# Editing a nanobody against a bacterial TfoX N-terminal domain-containing protein

The surface covered by the binder was a stretch of helix and the loop after it, where proline and leucine side chains lay between positively charged arginines. It belonged to a bacterial TfoX N-terminal domain-containing protein, and the binder was a 115-residue nanobody.

Target sequence: MPYDEQLARRVRPLMALRRGFSEKKMFGGVAYFLDGNLCVGVSKDSLIVRVGLDAYEAALREPHVTTFGPVKRVMRGWVLVCPGGLEQLGSIRSWVERGVEFVETLPPK

Starting binder sequence: QLQLVESGGGLVQAGGSMRLSCAASRNIIFDTMGWHRQAPGKQRELVAKITITKTDYADSVKGRFTISRDNTKNTVYLQMNSLKVEDTAVYYCAAASESEEAVYWGQGTQVTVSS

Modelled complex:
């Protein structure tokens, strides 16, 4: 069940002190929730970010960002940030904050 | 390994004030620092957090509590004014460090607000 556990350990501190934080092992990775809404996760070597529909197309135009989900069932509003997009200092924090900004507009589940 | 030590808790009358302190064993300037609380029978909840640029508060404490830090002393504070009985809880200091890949918690300090 390979996912980048170091990436997950770097992401978790950015989420853990937030209101409503919880986490769940998902098939092949880990997901972090705020008030029942999945916000960010780690799958393989990449960061899953829920950016929302309004930010979706702009996020996809950034380098190292691709769609999330199977080719025939792409999840609009969700992006996958590949390792090249996570190399710069502060990149993981920036992407996590973008996911948080969106998810905080959602009602609790 | 980062150690966090809370102090300043105790018994206070409703309407009163109390200041909690959290001493860290190293520089905390780049950490997210927070105060959480847990009342009996309830889940631990965020009270306040502070980063290098921002503060955030639970709705139930906005306008009454203030989080601050003194980076020269590696210390985080929670000033609690207009205290209510429902503020009674164990208060925990927390630090989240991306670079250390960890979240650290203090032992907690009891705050009891009497009517």
């Amino acid at each position: 069940m390979p996912y980048d556990e170091q990436l997950a350990r770097r992401v978790r501190p950015l989420m853990a002190l937030r209101r409503g934080f919880s986490e769940k092992k998902m098939f092949g990775g880990v997901a972090y929730f705020l008030d029942g809404n999945l916000c960010v996760g780690v799958s393989k070597d990449s960061l899953i970010v829920r950016v929302g529909l309004d930010a979706y197309e702009a996020a996809l135009r950034e380098p190292h960002v691709t769609t999330f989900g199977p080719v025939k069932r792409v999840m609009r509003g969700w992006v996958l940030v590949c390792p090249g997009g996570l190399e710069q200092l502060g990149s993981i924090r920036s992407w996590v904050e973008r996911g948080v900004e969106f998810v905080e507009t959602l009602p609790p589940k | 390994q980062l150690q966090l030590v809370e102090s300043g808790g105790g018994l206070v009358q409703a309407g009163g004030s109390m200041r909690l302190s959290c001493a860290a064993s190293r520089n905390i300037i780049f950490d997210t620092m927070g105060w959480h609380r847990q009342a009996p029978g309830k889940q631990r909840e965020l009270v306040a957090k502070i980063t290098i640029t921002k503060t955030d508060y639970a709705d139930s404490v906005k306008g009454r509590f203030t989080i601050s830090r003194d980076n020269t002393k590696n210390t985080v504070y929670l000033q609690m004014n207009s205290l209510k009985v429902e503020d009674t809880a164990v208060y925990y200091c927390a630090a989240a460090s991306e670079s250390e890949e960890a979240v650290y918690w203090g032992q907690g300090t009891q705050v009891t607000v009497s009517s």

All structures and changes in binding were computed, and none was confirmed by measurement. Numbering ran sequentially along each chain rather than following an antibody scheme.

At the start, the binder's CDR3 loop lay against target Gln6, Arg9, Arg10, Pro13, Leu14 and Leu17. Framework residues His36 and Trp105 also met target Leu17, while framework Leu46 and the CDR2 loop covered target Arg18 and Arg19 between them. Each trial edited the best design so far, called the template.

## Trial 1: Glu98Gly

The predicted effect of Glu98Gly was to reduce binding greatly relative to the template. In CDR3, Glu98 had formed a salt bridge with target Arg10 and rested against both Arg10 and Leu14. With glycine, no reliable binding pose emerged. Losing the side chain, and perhaps loosening the loop, was the likely cause. The edit was dropped.

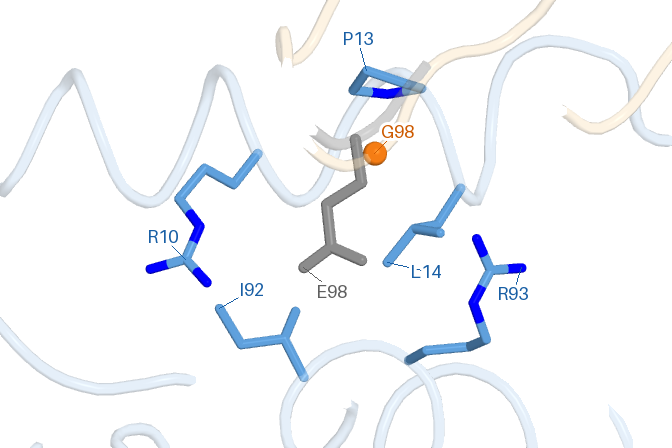
Glu98Gly laid onto the earlier pose, with the old side chain gray, the new residue orange, and target Arg10, Pro13, Leu14, Ile92 and Arg93 blue. In every panel, a dashed line is a polar contact in that particular model; the discussion ignores those that don't recur across predictions.

## Trial 2: Ile29Tyr

Taken alone, Ile29Tyr gave a variant expected to bind more tightly than the template. Neither isoleucine nor tyrosine at this CDR1 position kept a consistent contact with the target, so the contacts did not explain the gain. The variant became the template.

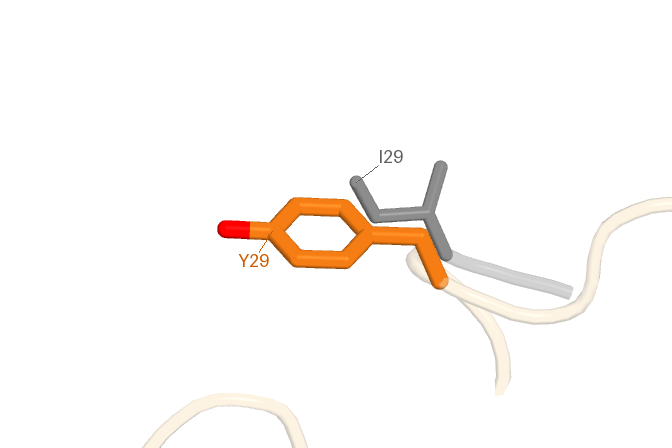
Ile29Tyr, with no target residue near enough to be drawn.

## Trial 3: Ser97Met

When Ser97Met was introduced, predicted binding weakened sharply. Ser97 in CDR3 had only grazed target Pro13, and the methionine variant could not be placed with confidence. A long side chain may have crowded the loop between binder Ala96 and Glu98, both of which met the target helix. Serine was retained.

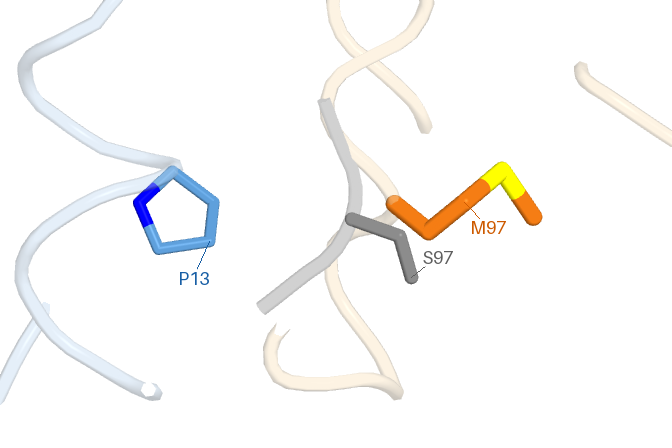
Ser97Met laid onto the earlier pose, beside target Pro13.

## Trial 4: Glu101Gln

Carrying Glu101Gln, the binder was predicted to bind far less readily. Glu101 in CDR3 had hydrogen-bonded to target Gln6, lain along Arg9 and Arg10, and formed a salt bridge with Arg9. The variant had no dependable pose. Glutamine kept nearly the same shape without the negative charge, which suggested that the charge mattered. The edit was discarded.

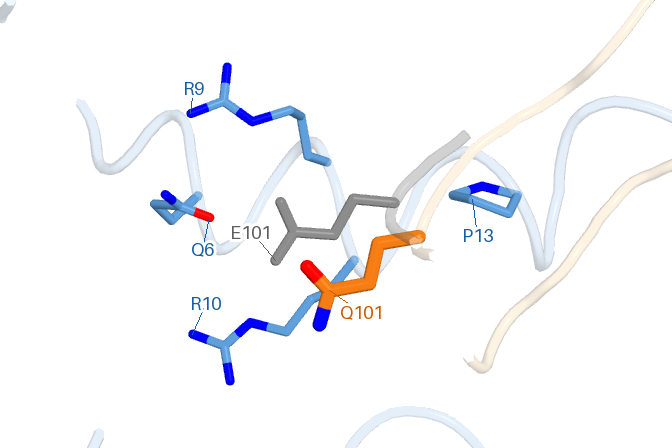
Glu101Gln with target Gln6, Arg9, Arg10 and Pro13.

## Trial 5: Ala95Ile

What Ala95Ile did to computed binding was reduce it severely. The CDR3 alanine had made only glancing contact with target Leu17, and isoleucine left the binder's placement uncertain. Its branched bulk may have disturbed neighboring binder Ala94 and Ala96, which both sat against that leucine. The template was unchanged.

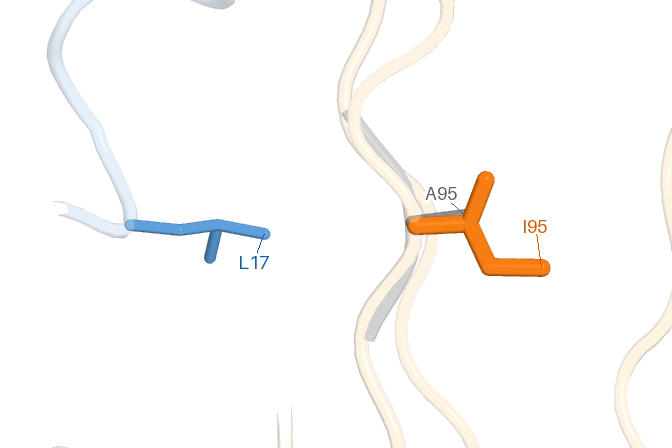
Ala95Ile laid onto the earlier pose, beside target Leu17.

## Trial 6: Tyr57Phe

On its own, Tyr57Phe was expected to leave binding about as tight as the template's. This CDR2 residue formed a backbone hydrogen bond with target Arg19 before and after the edit, so the tyrosine hydroxyl appeared dispensable. With nothing gained, tyrosine stayed.

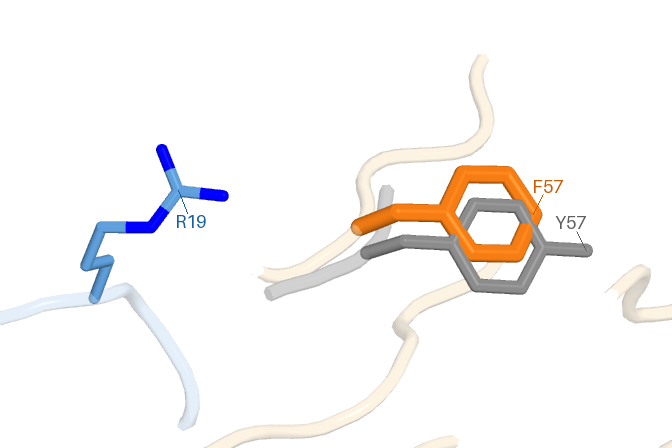
Tyr57Phe with target Arg19.

## Trial 7: Thr32Ile

With Thr32Ile introduced, modelled binding improved. Threonine in CDR1 had just brushed target Leu17, whereas isoleucine settled against target Leu14. Binder Val103 also gained contact with target Leu17. Replacing a small polar side chain with a larger hydrocarbon one probably covered these leucines better. The edit was carried forward alongside Tyr29.

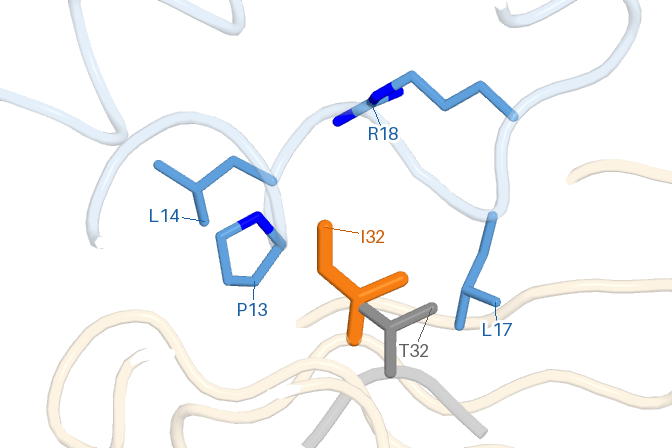
Thr32Ile with target Pro13, Leu14, Leu17 and Arg18.

## Trial 8: Phe30Ile

After Phe30Ile, the binder was predicted to bind more readily. Phenylalanine in CDR1 had lightly touched target Arg93, and isoleucine made no lasting contact. The gains lay with its neighbors: binder Tyr29 now leaned on target Arg93, while binder Asp31 met target Leu14 and formed a salt bridge with Arg93. The smaller residue may have let CDR1 sit closer. Ile30 joined the template.

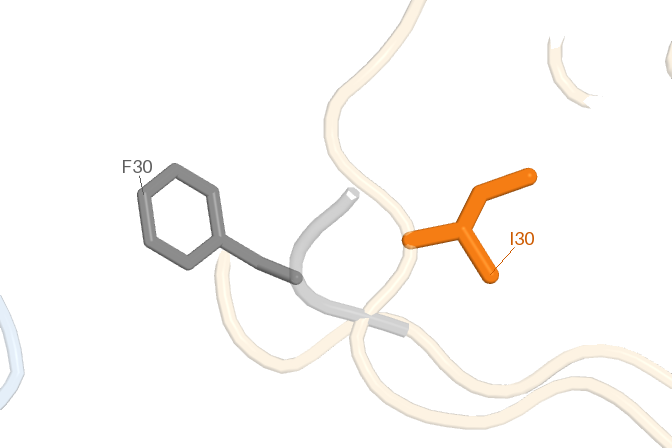
Phe30Ile, with the old binder laid onto the new pose and no target residue near enough to be drawn.

## Trial 9: Glu101Trp

The computed effect of Glu101Trp was a large reduction in binding. The edit removed the CDR3 carboxylate that had engaged target Gln6 and Arg9, and no trustworthy pose remained. Although tryptophan can stack against arginine, a bulky neutral ring apparently could not replace the charged contact here. Glutamate was kept.

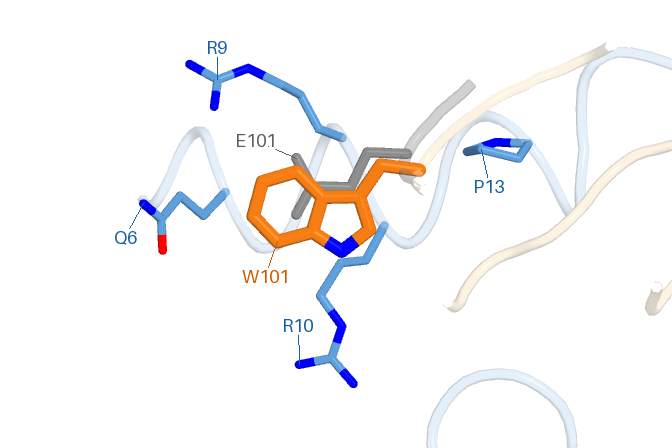
Glu101Trp with target Gln6, Arg9, Arg10 and Pro13.

## Trial 10: Glu101Asp

Taken alone, Glu101Asp was expected to make binding far weaker than the template's. Aspartate kept the charge on a chain one carbon shorter, yet the variant also lacked a reliable pose. Together with the glutamine and tryptophan results, this suggested that engaging target Gln6 and Arg9 required both the charge and the reach of glutamate. The edit was dropped.

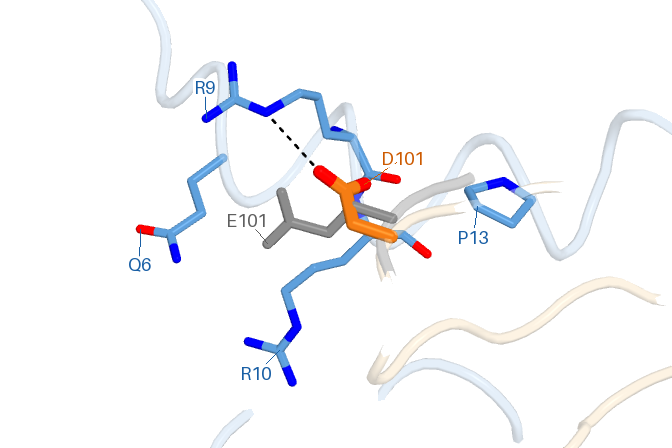
Glu101Asp with target Gln6, Arg9, Arg10 and Pro13.

## Trial 11: Asp31Trp

When Asp31Trp was introduced, predicted binding fell steeply. Asp31 in CDR1 had rested on target Leu14 and paired with the charge of target Arg93. The variant's position on the target was uncertain. Loss of the salt bridge, added bulk, or both could have been responsible. Aspartate remained.

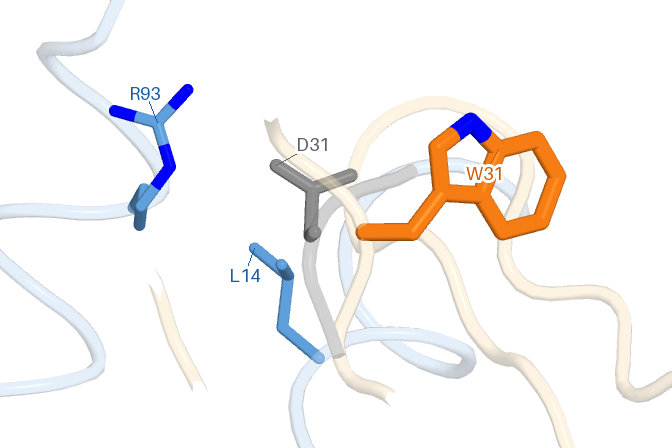
Asp31Trp laid onto the earlier pose, with target Leu14 and Arg93.

## Trial 12: Lys49Trp

Bearing Lys49Trp, the binder was predicted to bind much as before. Lys49 in CDR2 had lain against target Arg18, bringing like charges close. Tryptophan kept the contact without the charge, and binder Asp59 gained a salt bridge with target Arg19. These changes looked favorable, and the contacts did not explain the lack of benefit. The template kept lysine.

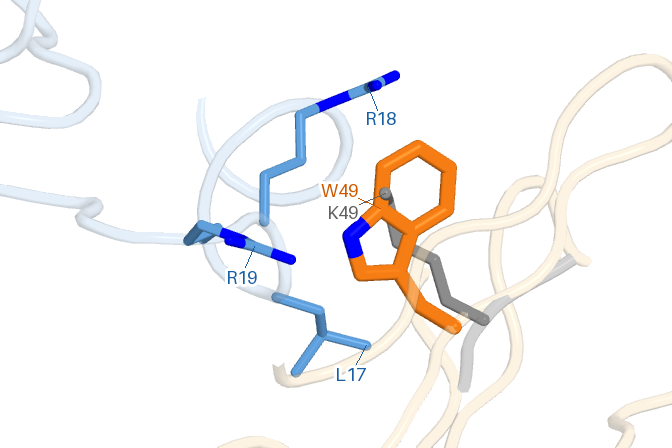
Lys49Trp with target Leu17, Arg18 and Arg19.

## Trial 13: Glu98Pro

What Glu98Pro did to modelled binding was reduce it greatly. In this template, CDR3 Glu98 touched target Ile92 as well as Arg10 and Leu14, and still formed its salt bridge with Arg10. Proline gave no convincing pose. Flexible glycine and rigid proline had now fared alike, pointing to the lost glutamate side chain, though backbone effects remained possible. The edit was discarded.

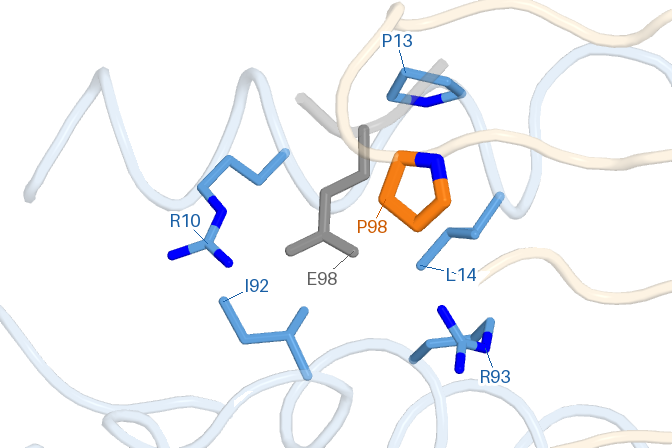
Glu98Pro with target Arg10, Pro13, Leu14, Ile92 and Arg93.

## Trial 14: Ala102Val

By itself, Ala102Val gave a variant expected to bind far less tightly than the template. Both alanine and valine at this CDR3 position only skimmed target Pro13, so the contacts did not account for the loss. A branched residue next to binder Glu101 might have strained the loop. Alanine stayed.

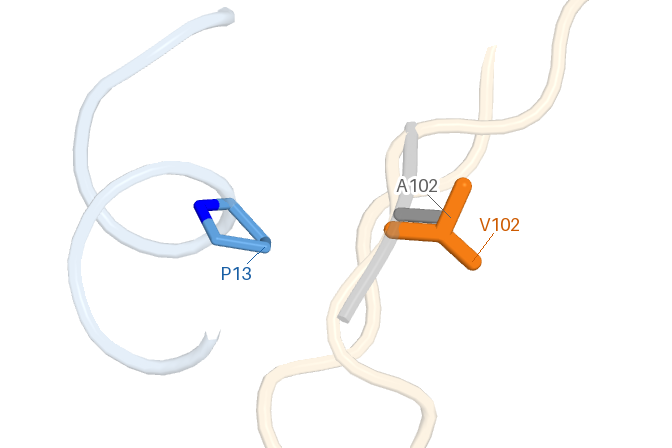
Ala102Val with target Pro13.

## Trial 15: Asp56Lys

With Asp56Lys introduced, computed binding weakened. In the template, Asp56 in CDR2 formed a salt bridge with target Arg19. Lysine paired with target Glu104 instead, and binder Tyr57 lost its backbone hydrogen bond to target Arg19. The new ion pair seemingly did not make up for the looser hold on the target loop. The edit was not kept.

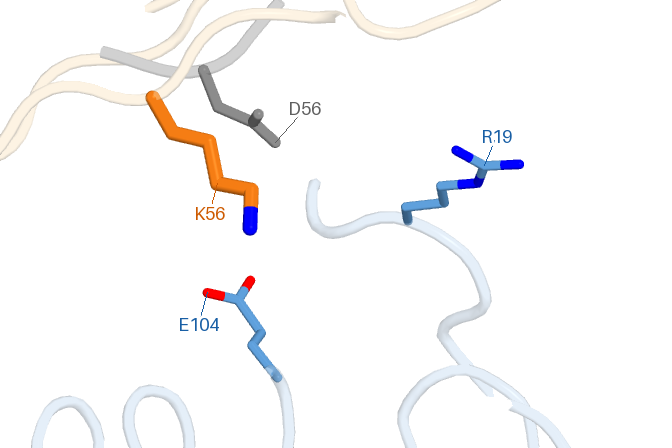
Asp56Lys with target Arg19 and Glu104.

## Trial 16: Ala94Tyr

Carrying Ala94Tyr, the binder was predicted to bind much less readily. Ala94, at the base of CDR3, had cradled target Leu17 together with binder His36, Ala96, Val103 and Trp105. The variant could not be positioned reliably, probably because the tyrosine ring filled space that the leucine needed. Alanine was retained.

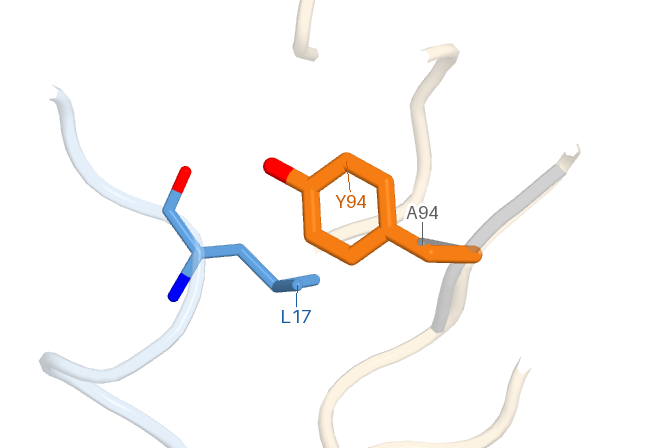
Ala94Tyr laid onto the earlier pose, beside target Leu17.

## Trial 17: Val103Ile

Val103Ile did essentially nothing to predicted binding relative to the template. Either side chain at this CDR3 position lay against target Pro13 and Leu17. The site appeared to accept a slightly larger branched hydrocarbon without benefiting from it. Valine stayed.

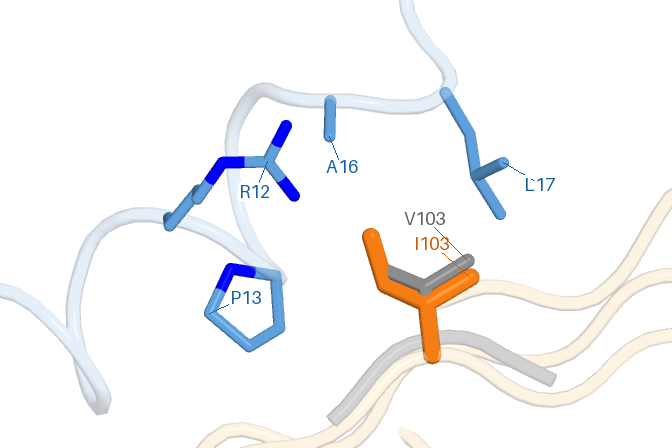
Val103Ile with target Arg12, Pro13, Ala16 and Leu17.

## Trial 18: Thr53Val

Taken alone, Thr53Val was expected to give binding about as tight as the template's. Neither residue at this CDR2 position held a persistent target contact, which probably explained why exchanging a hydroxyl for a methyl mattered little. The edit was not carried forward.

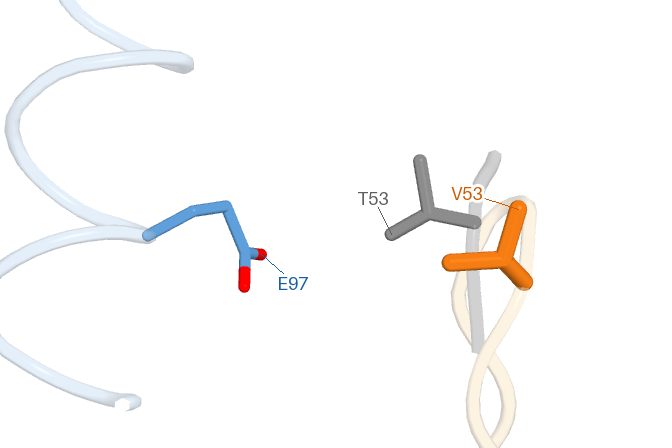
Thr53Val with target Glu97.

## Trial 19: Ile32Thr

When Ile32Thr restored the starting CDR1 residue, predicted binding weakened greatly. Contact with target Leu14 gave way to a faint touch on Leu17. Binder Tyr29 also came away from target Arg93, and binder Asp31 lost both its contact with target Leu14 and its salt bridge with Arg93. Those contacts had appeared with Phe30Ile, so the arrangement seemed to depend on Ile32 as well. Isoleucine was kept.

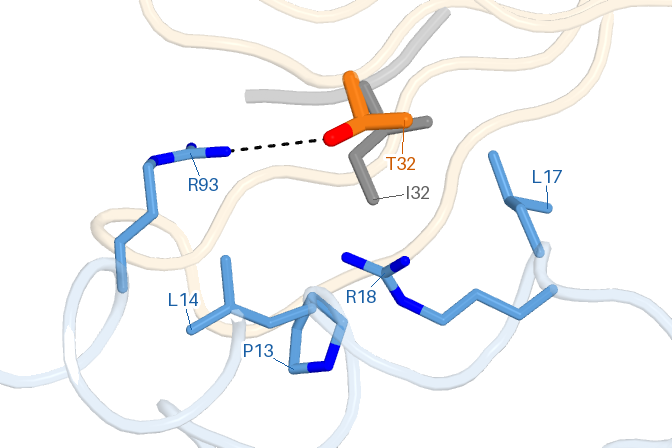
Ile32Thr with target Pro13, Leu14, Leu17, Arg18 and Arg93.

## The final design

The best design overall was the template from trial 8, carrying Ile29Tyr, Phe30Ile and Thr32Ile.

Final binder sequence: QLQLVESGGGLVQAGGSMRLSCAASRNIYIDIMGWHRQAPGKQRELVAKITITKTDYADSVKGRFTISRDNTKNTVYLQMNSLKVEDTAVYYCAAASESEEAVYWGQGTQVTVSS

It was predicted to bind far better than the starting design, and its interface was modelled with confidence. All the retained edits lay in CDR1. In the final model, binder Tyr29 both rested against target Arg93 and hydrogen-bonded to it.

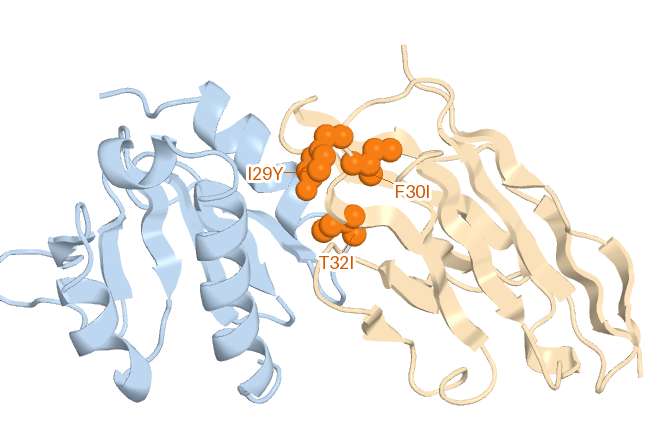
The whole final complex, with the target pale blue, the binder pale orange, and side chains that differ from the start as orange spheres.

## What this target wants from a binder

The predictions favored nonpolar cover for target Pro13, Leu14 and Leu17, with acidic side chains meeting the surrounding arginines. Binder Glu101 paired with target Arg9, Glu98 with target Arg10, Asp31 with target Arg93, and Asp56 with target Arg19. Every replacement tried for these acids lowered predicted binding, including aspartate at position 101.

At the nonpolar center, the models favored isoleucine at binder position 32 against target Leu14, valine or isoleucine at 103, and a small residue at 94 beside target Leu17. Binder His36, Ala96 and Trp105 also lined this patch but were not varied. In CDR1, Tyr29 and Ile30 were preferred, apparently working with Ile32 to bring the loop against target Arg93.

The edits tried at binder positions 49, 53 and 57 made little predicted difference. The changes to avoid were removing or reversing the acidic charges, shortening Glu101, returning position 32 to threonine, and adding bulk at the small CDR3 residues Ala94, Ala95, Ser97 and Ala102, even where they scarcely reached the target.